# Fitting a minibinder to NrdR

The binder covers a mostly helical face of NrdR, a transcriptional repressor from Nitrosomonadales. Leucines, isoleucines, valines and alanines give this surface much of its hydrophobic character, while arginines and lysines add positive charge. Neighbouring strands and loops complete the site.

The target sequence is: MKCPFCGTDDTQVVDSRVNDEGNSIRRRRRCSECDKRFTTYESVELTLPQVVKQNGKREDFSRNKLHQSLSRALHKRPVPVEYIDQAIERIIQKVLAYGEKEITARELGEKTMKL

The starting design, a helical minibinder of 94 residues, is: RRREIERLREEARRKIEELRRRLRRKRRRGEDEPDDDDWRLIREIIELIIKIAKANKKSEAAIIAKIAIAGAILAVILAYGDDDKAFEAFIETL

Co-folded model of the target and the binder:
């Protein structure tokens, strides 16, 4: 990885830590040329499938769109934010476990029946 | 108490079917966004789910979890479509 300060390609990892959830790695790096230190984060790139609507049109699966719809549906209800986040994460995990590049609205509905 | 729960379930089912009809009509007209009346109906359905859970003497944590699950199903319906399977899942939360 190039040093963001001097542009040399000679940087070294001096420390790596996995976060508590196991889904991100924090790395401390040191440049061999200018001796400056910096931090990088590494995570798995997971691609959410496109949703194929009943009319045949395709839409990207949007975490933010789900969050907005759920928050609006529960407006002024005493539902802690962590329950909202957990419900969305459950949907996301089921969609990712499906493992295809596309998911139909029918299949998405079937995945939500098991929450 | 048993008859009250069944009455609340039936009312909730009727409102869910009304929401289904409203969203399908909007789709046929090319409209994708819920209007204020749709959101009012949604909140009424959530209220009924709460009443049913309380009538079944569910713990407060169980009521909150049921609301979150119902909301998640609804968010999928609103964001991505009105497929019959999603509405069946919504009815099953009752």
């Amino acid at each position: 990885m190039k040093c963001p300060f001097c542009g040399t390609d000679d940087t070294q990892v001096v420390d790596s830590r996995v976060n508590d959830e196991g889904n991100s790695i924090r790395r401390r790096r040191r440049c061999s040329e200018c001796d400056k230190r910096f931090t990088t984060y590494e995570s798995v790139e997971l691609t959410l499938p496109q949703v194929v609507k009943q009319n045949g049109k395709r839409e990207d699966f949007s975490r933010n769109k789900l969050h907005q719809s759920l928050s609006r549906a529960l407006h002024k209800r005493p539902v802690p934010v962590e329950y909202i986040d957990q419900a969305i994460e459950r949907i996301i995990q089921k969609v990712l476990a499906y493992g295809e590049k596309e998911i139909t609205a029918r299949e998405l509905g079937e995945k939500t029946m098991k929450l | 108490r048993r008859r009250e729960i069944e009455r609340l379930r039936e009312e909730a089912r009727r409102k869910i079917e009304e929401l289904r009809r409203r969203l399908r009509r909007k789709r046929r007209r090319g409209e994708d966004e819920p209007d204020d009346d749709d959101w009012r109906l949604i909140r009424e359905i959530i209220e009924l789910i709460i009443k049913i859970a309380k009538a079944n003497k569910k713990s407060e944590a169980a009521i909150i979890a049921k609301i979150a699950i119902a909301g998640a199903i609804l968010a999928v319906i609103l964001a991505y479509g009105d497929d019959d399977k999603a509405f069946e899942a919504f009815i099953e939360t009752l």

All structures here are computed, and every change in binding is a prediction rather than a measurement. Each variant is made from the best design so far and compared with it. Replacements are always in the binder.

## A68→N and L78→F

What happens when helix 3 takes an asparagine and a phenylalanine? Predicted affinity decreases, and the starting design stays. Binder A68 originally rests against target Y83, while L78 only grazes target S69. The variant cannot be placed reliably on the target. Burying a polar amide may be costly, but the two replacements cannot be judged separately.

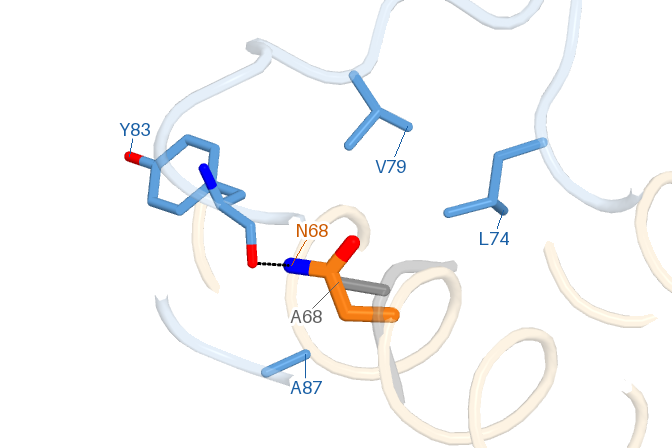
A68→N is shown with target L74, V79, Y83 and A87, with the old side chain gray, the new one orange and target residues blue. These views use one predicted model apiece and draw its polar contacts as dashes; only those that persist from model to model count as bonds in the text.

## Y80→Q

Can glutamine stand in for this helix 3 tyrosine? The modelled interaction gets weaker, so the tyrosine stays. Binder Y80 lies against target V51, E59, F61, L66 and L108 and hydrogen-bonds to the backbone of target S62. The variant's position is uncertain, but glutamine, though capable of hydrogen bonding, probably cannot match the ring's broad packing surface.

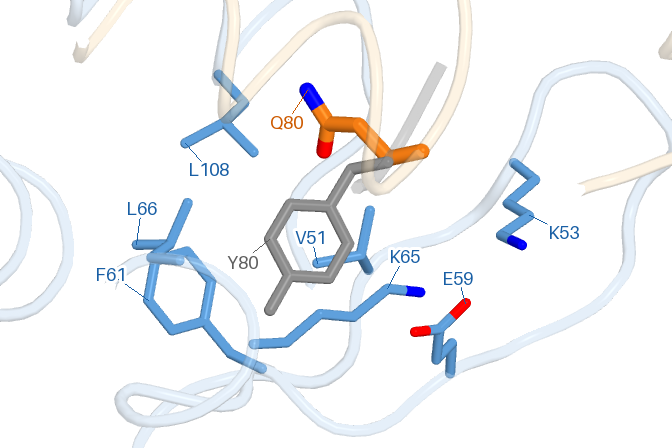
Y80→Q is laid onto the earlier design's pose, among target V51, E59, F61, L66 and L108.

## V76→R

How does arginine fare in place of a helix 3 valine? It lowers predicted affinity and is dropped. Binder V76 nestles among target I91, L108 and T112. No dependable arrangement emerges for the variant, plausibly because a long, charged side chain suits this largely nonpolar patch poorly.

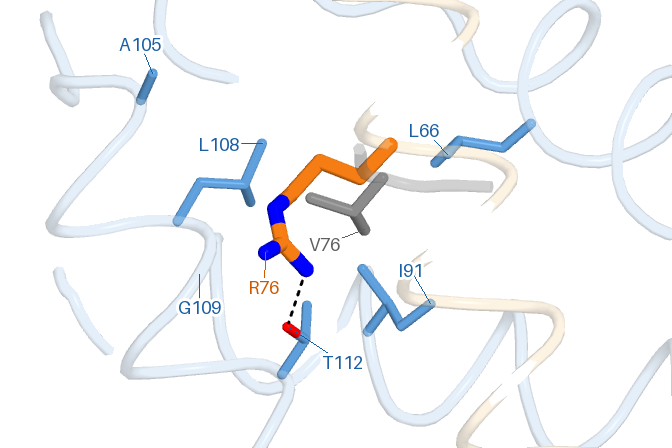
V76→R appears with target L66, I91, L108 and T112.

## R43→K, A72→V and Y80→W

What do three chemically conservative replacements do together? The modelled interaction weakens, and none is kept. Beforehand, binder R43 in helix 2 skims target A73 and R77, binder A72 in helix 3 meets target I91, and binder Y80 fills its broad site. Valine or tryptophan may crowd the interface, but without a trustworthy complex the cause stays open.

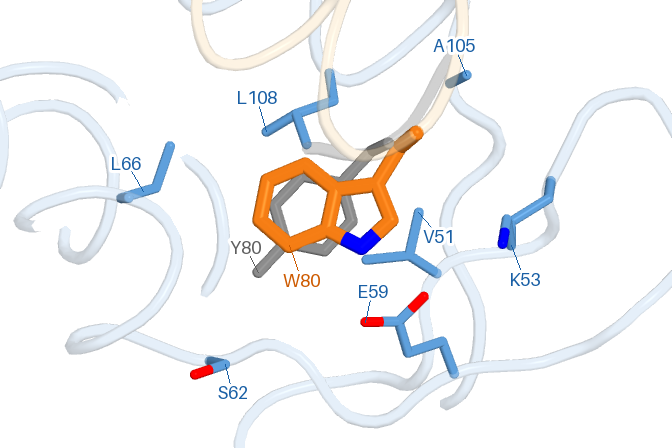
Y80→W is drawn with target V51, E59, S62, L66 and L108.

## W39→Y

Does a smaller aromatic ring in helix 2 make a difference? Predicted affinity is about the same, and W39 stays. The tryptophan leans on target R72 and A73, whereas tyrosine leans on target R72 and S69 and hydrogen-bonds to the serine. Elsewhere, binder D32 gains a salt bridge to target K53 and binder I67 loses its packing with target L74, among other shifts that may cancel out.

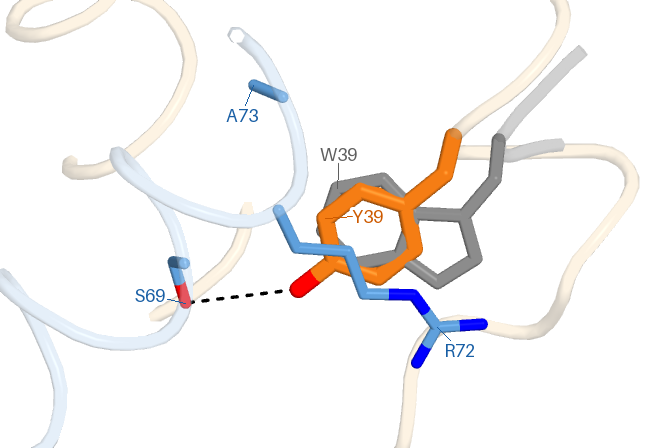
W39→Y is shown beside target S69, R72 and A73.

## A68→I, G71→M and L74→D

What follows when helix 3 receives two larger hydrophobic residues and an acid? The modelled interaction gets weaker, and the variant is set aside. Originally, binder A68 contacts target Y83, while binder G71 and L74 just reach target L70 and A73 respectively. The new contacts cannot be established. Methionine may lack room where glycine sits, or aspartate may destabilize the helix, but no replacement is isolated.

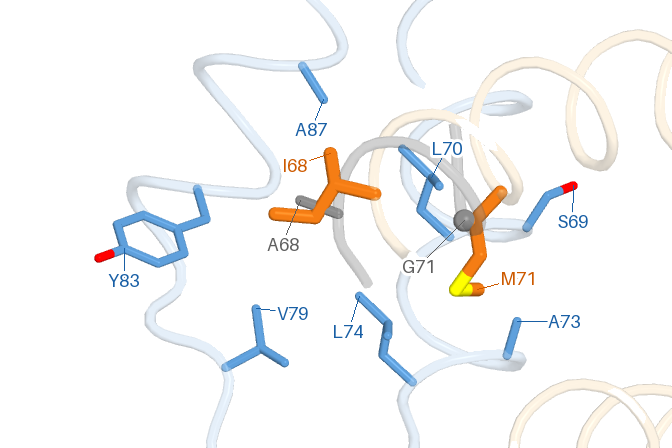
A68→I and G71→M appear with target L70, A73, L74, V79 and Y83.

## E47→W and D83→T

What comes of exchanging two acids for neutral residues? Predicted affinity hardly moves, so neither replacement is retained. In helix 2, tryptophan preserves E47's packing against target R77 but gives up the salt bridge. In a binder loop, threonine touches target G109 instead of D83's partners, target A105 and R106. Binder R43 gains a backbone hydrogen bond to target R77, which may help offset the losses.

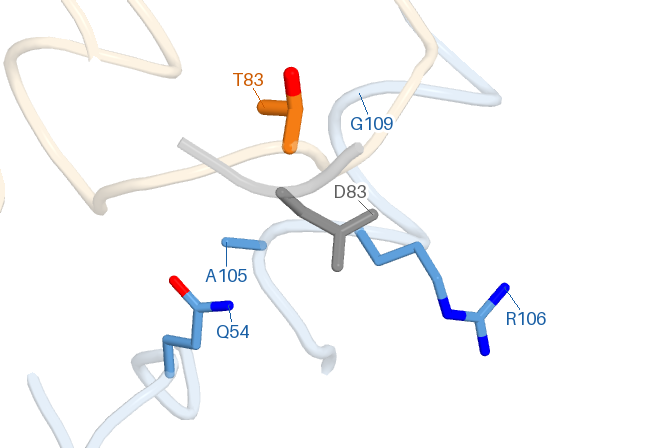
D83→T is drawn with target Q54, A105, R106 and G109.

## W39→N

And if position 39 in helix 2 has no ring at all? The modelled interaction is essentially unchanged, and W39 again stays. Asparagine only brushes target R72, losing the tryptophan's packing there and on target A73. Among other adjustments, binder P34 and I46 settle against target R72 and R77 respectively. An aromatic residue seems dispensable here.

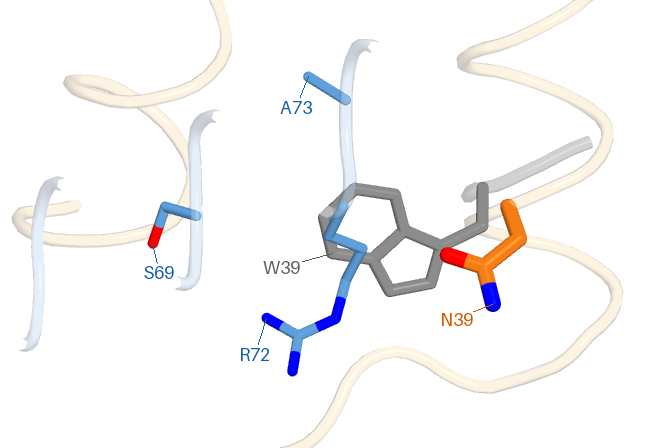
W39→N is shown near target S69, R72 and A73.

## G71→I and A89→D

How does the design respond to isoleucine in helix 3 and aspartate in helix 4? Predicted affinity falls, and both are discarded. Binder G71 sits just within reach of target L70, and binder A89 lies against target M113. The variant has no well-defined placement. Bulk at position 71 and charge beside a methionine are both plausible causes.

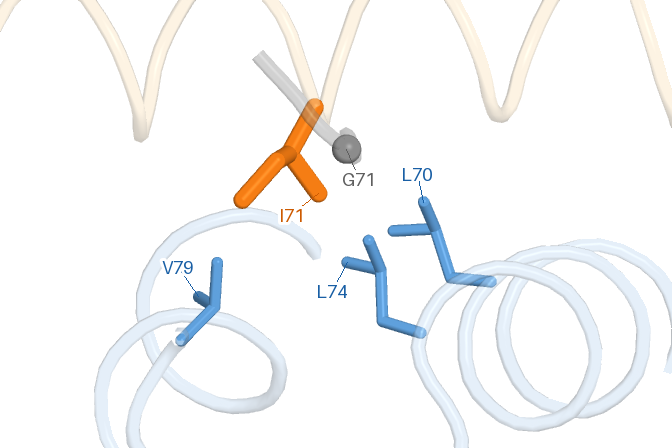
G71→I appears with target L70, L74 and V79.

## Y80→L and A89→H

What about leucine in helix 3 paired with histidine in helix 4? This pair weakens the modelled interaction, leaving the starting design in place. How the variant sits is unclear. Leucine lacks Y80's ring and cannot supply its side-chain hydrogen bond to the backbone of target S62, while histidine needs more space than A89 beside target M113. Either could contribute.

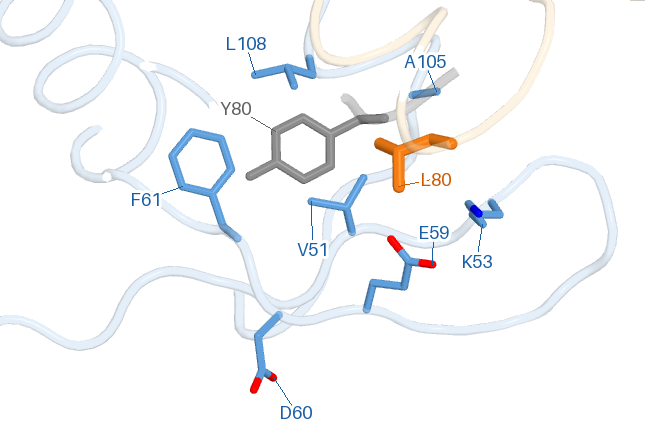
Y80→L is drawn among target V51, E59, F61 and L108.

## A68→L, L78→M and I91→K

What results from leucine and methionine in helix 3, with lysine in helix 4? Predicted affinity increases, making this the best design so far. Where A68 meets only target Y83, leucine reaches target V79, Y83 and I84. Binder M78 and K91 have no lasting target partners. Fuller coverage of the hydrophobic patch is a likely explanation, although the replacements arrive together and other contacts shift, including a new salt bridge from binder D32 to target K53.

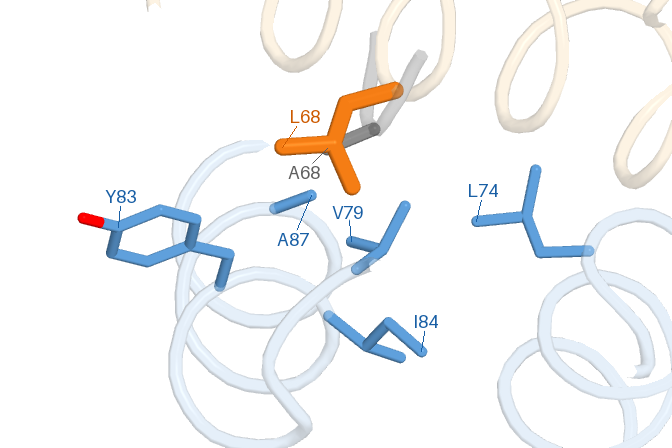
A68→L is shown with target L74, V79, Y83, I84 and A87.

## A86→M and T93→S

Do methionine and serine in helix 4 change anything? The modelled interaction gets stronger, and both are carried forward. Neither original residue consistently touches the target. Binder M86 now lies along target R106 and G109, while S93 grazes target M113, although binder D82 loses a backbone hydrogen bond to target Q54. The flexible methionine may span a gap that alanine leaves empty, but it is not tested alone.

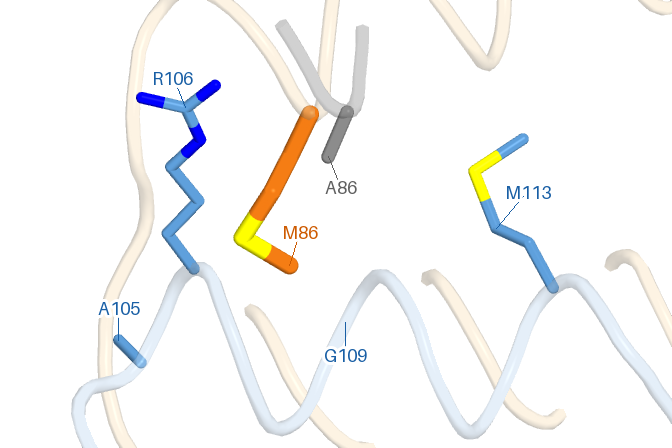
A86→M appears beside target A105, R106, G109 and M113.

## D32→E

What does lengthening an acid in a binder loop do? Predicted affinity stays level, and the replacement is not kept. Binder D32 makes only glancing contact with target K53 at this stage, and glutamate finds no steady partner. The position appears to contribute little.

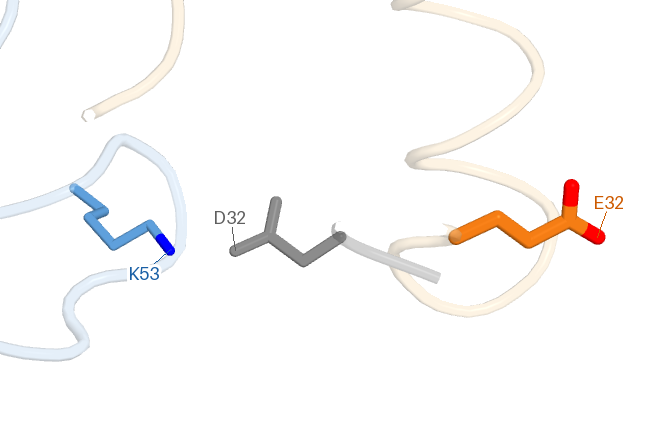
D32→E is drawn with target K53.

## D36→N

Does the charge at position 36 in helix 2 matter? Removing it leaves the modelled interaction about as strong, so D36 remains. Its salt bridge with target R72 becomes a hydrogen bond from asparagine, suggesting that a neutral polar partner serves this arginine about equally well.

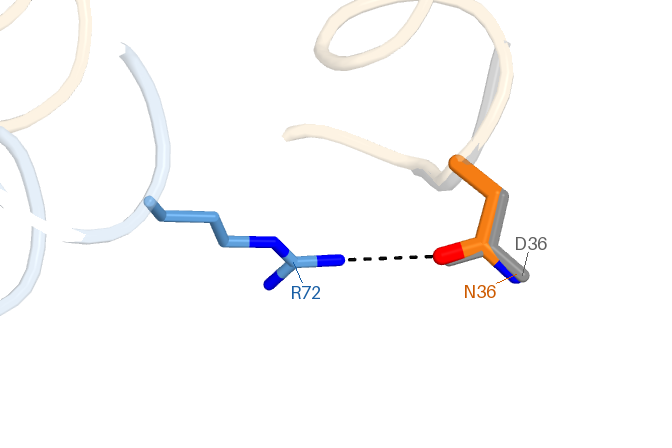
D36→N is shown with target R72.

## A65→R

How does arginine fare in place of a helix 3 alanine? Predicted affinity rises, and R65 joins the best design so far. Alanine has no regular target contact, whereas arginine hydrogen-bonds to the backbone of target L115. Its length probably lets it reach an acceptor at the edge of the site.

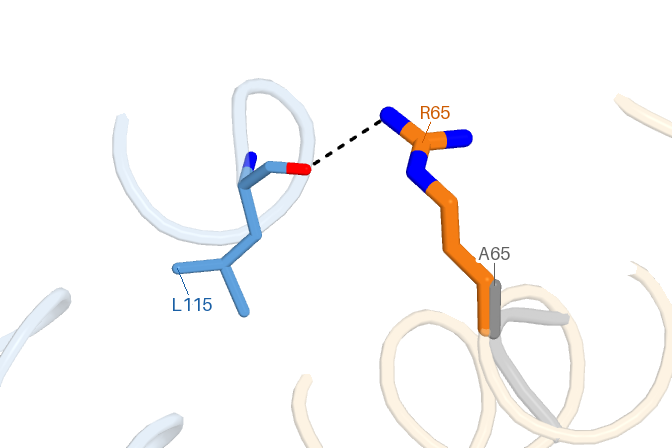
A65→R appears with target L115.

## E47→D

What does shortening an acid in helix 2 do? The modelled interaction strengthens, and the replacement is kept. Aspartate retains the salt bridge to target R77 without glutamate's packing. Binder R43 now lies against that arginine, despite their like charges, and hydrogen-bonds to the backbone of target R72. Other contacts disappear, including binder I50's with target R77. The shorter acid may allow a better local arrangement, though these mixed changes do not clearly explain the gain.

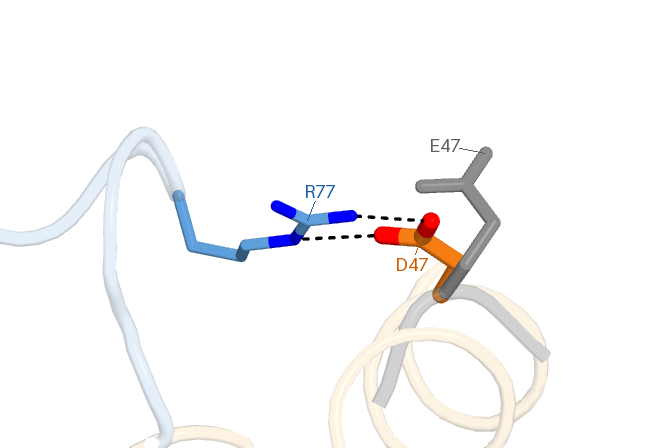
E47→D is drawn beside target R77.

## I42→K

Can lysine take the place of this helix 2 isoleucine? Predicted affinity decreases sharply, so I42 stays. Isoleucine presses against target A73, whereas lysine merely skims target S69. Binder Y80 also loses its packing with target K65. The size of the drop suggests that charge is costly in this nonpolar spot, perhaps disturbing the binder's own helix packing too.

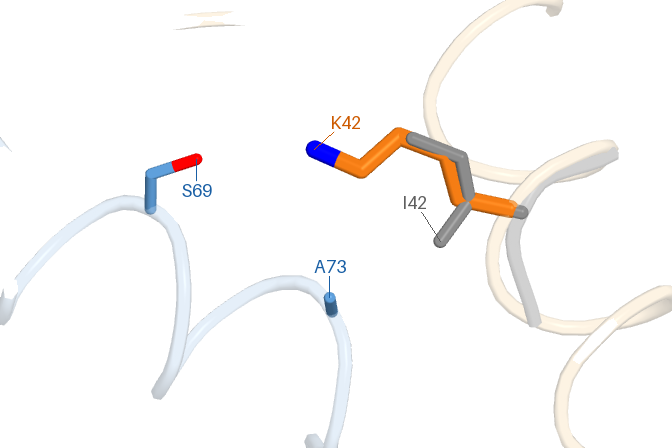
I42→K is shown with target S69 and A73.

## R1→H, D32→E and D82→G

What do three replacements outside the helices do together? The modelled interaction gets stronger, and all three are carried forward. Binder positions 1 and 32 lack persistent target contacts before and after, and position 82 still only brushes target Q54. New hydrogen bonds form elsewhere, from binder R27 to target Q54 and from binder E31 to target N55. The effect may be an indirect adjustment of the loops. No single replacement can be credited, and D32→E alone makes no clear difference in an earlier design.

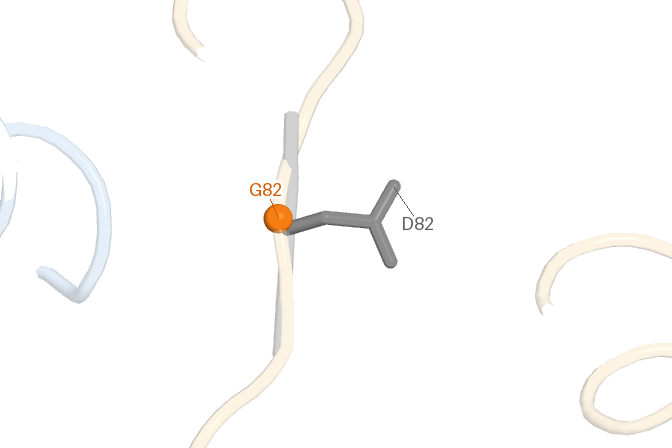
D82→G is shown with no target residue close enough to be drawn.

## A61→E and I69→T

What happens when two helix 3 positions turn polar? Predicted affinity is much the same, and neither replacement is adopted. Glutamate adds a hydrogen bond to target Y83 where A61 has no stable contact. Threonine trades I69's packing on target L115 for faint contacts with target T112, M113 and L115, and binder I50 loses its packing on target P78. Gain and loss may balance.

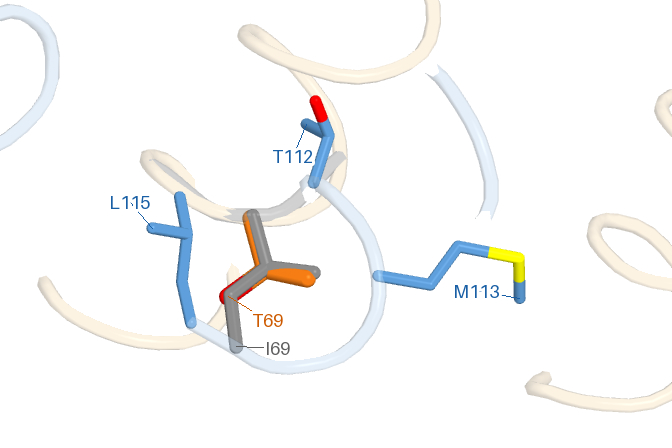
I69→T appears with target T112, M113 and L115.

## The replacements carried forward

The best design overall combines R1→H, D32→E, E47→D, A65→R, A68→L, L78→M, D82→G, A86→M, I91→K and T93→S. Its predicted affinity is far higher than the starting design's, and its interface is modelled with confidence.

Its sequence is: HRREIERLREEARRKIEELRRRLRRKRRRGEEEPDDDDWRLIREIIDLIIKIAKANKKSEAAIIRKILIAGAILAVIMAYGGDDKMFEAFKESL

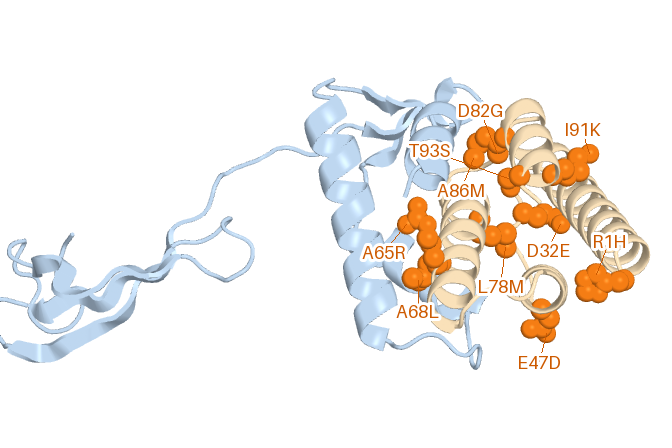
The whole final complex shows the target in pale blue and the binder in pale orange, with side chains that differ from the start as orange spheres.

## What NrdR wants from a binder

The predictions favor a largely hydrophobic helix 3 at the centre of the interface. Binder I67 and L68 cover the patch formed by target L74, V79, Y83 and I84, while compact A75 and V76 meet target L70 and L108. Binder Y80 combines broad packing with a hydrogen bond to the backbone of target S62, and every variant that replaces it has lower predicted affinity.

Helix 2 is best served by a hydrophobic I42 against target A73 and a short acid, D47, facing target R77. Near target R72 the binder has more freedom, with position 36 accepting asparagine and position 39 accepting tyrosine or asparagine. Toward the edges, the predictions favor reach: binder R65 extends to the backbone of target L115, and binder M86, introduced alongside S93, rests on target A105 and R106.

The clearest things to avoid are lysine at binder position 42, arginine at 76 and glutamine at 80. Keeping binder G71 and A89 small also looks prudent, although that evidence comes only from combined replacements. Overall, the predictions favor snug nonpolar side chains in the middle of the site, with charged groups at the rim where they can find polar partners.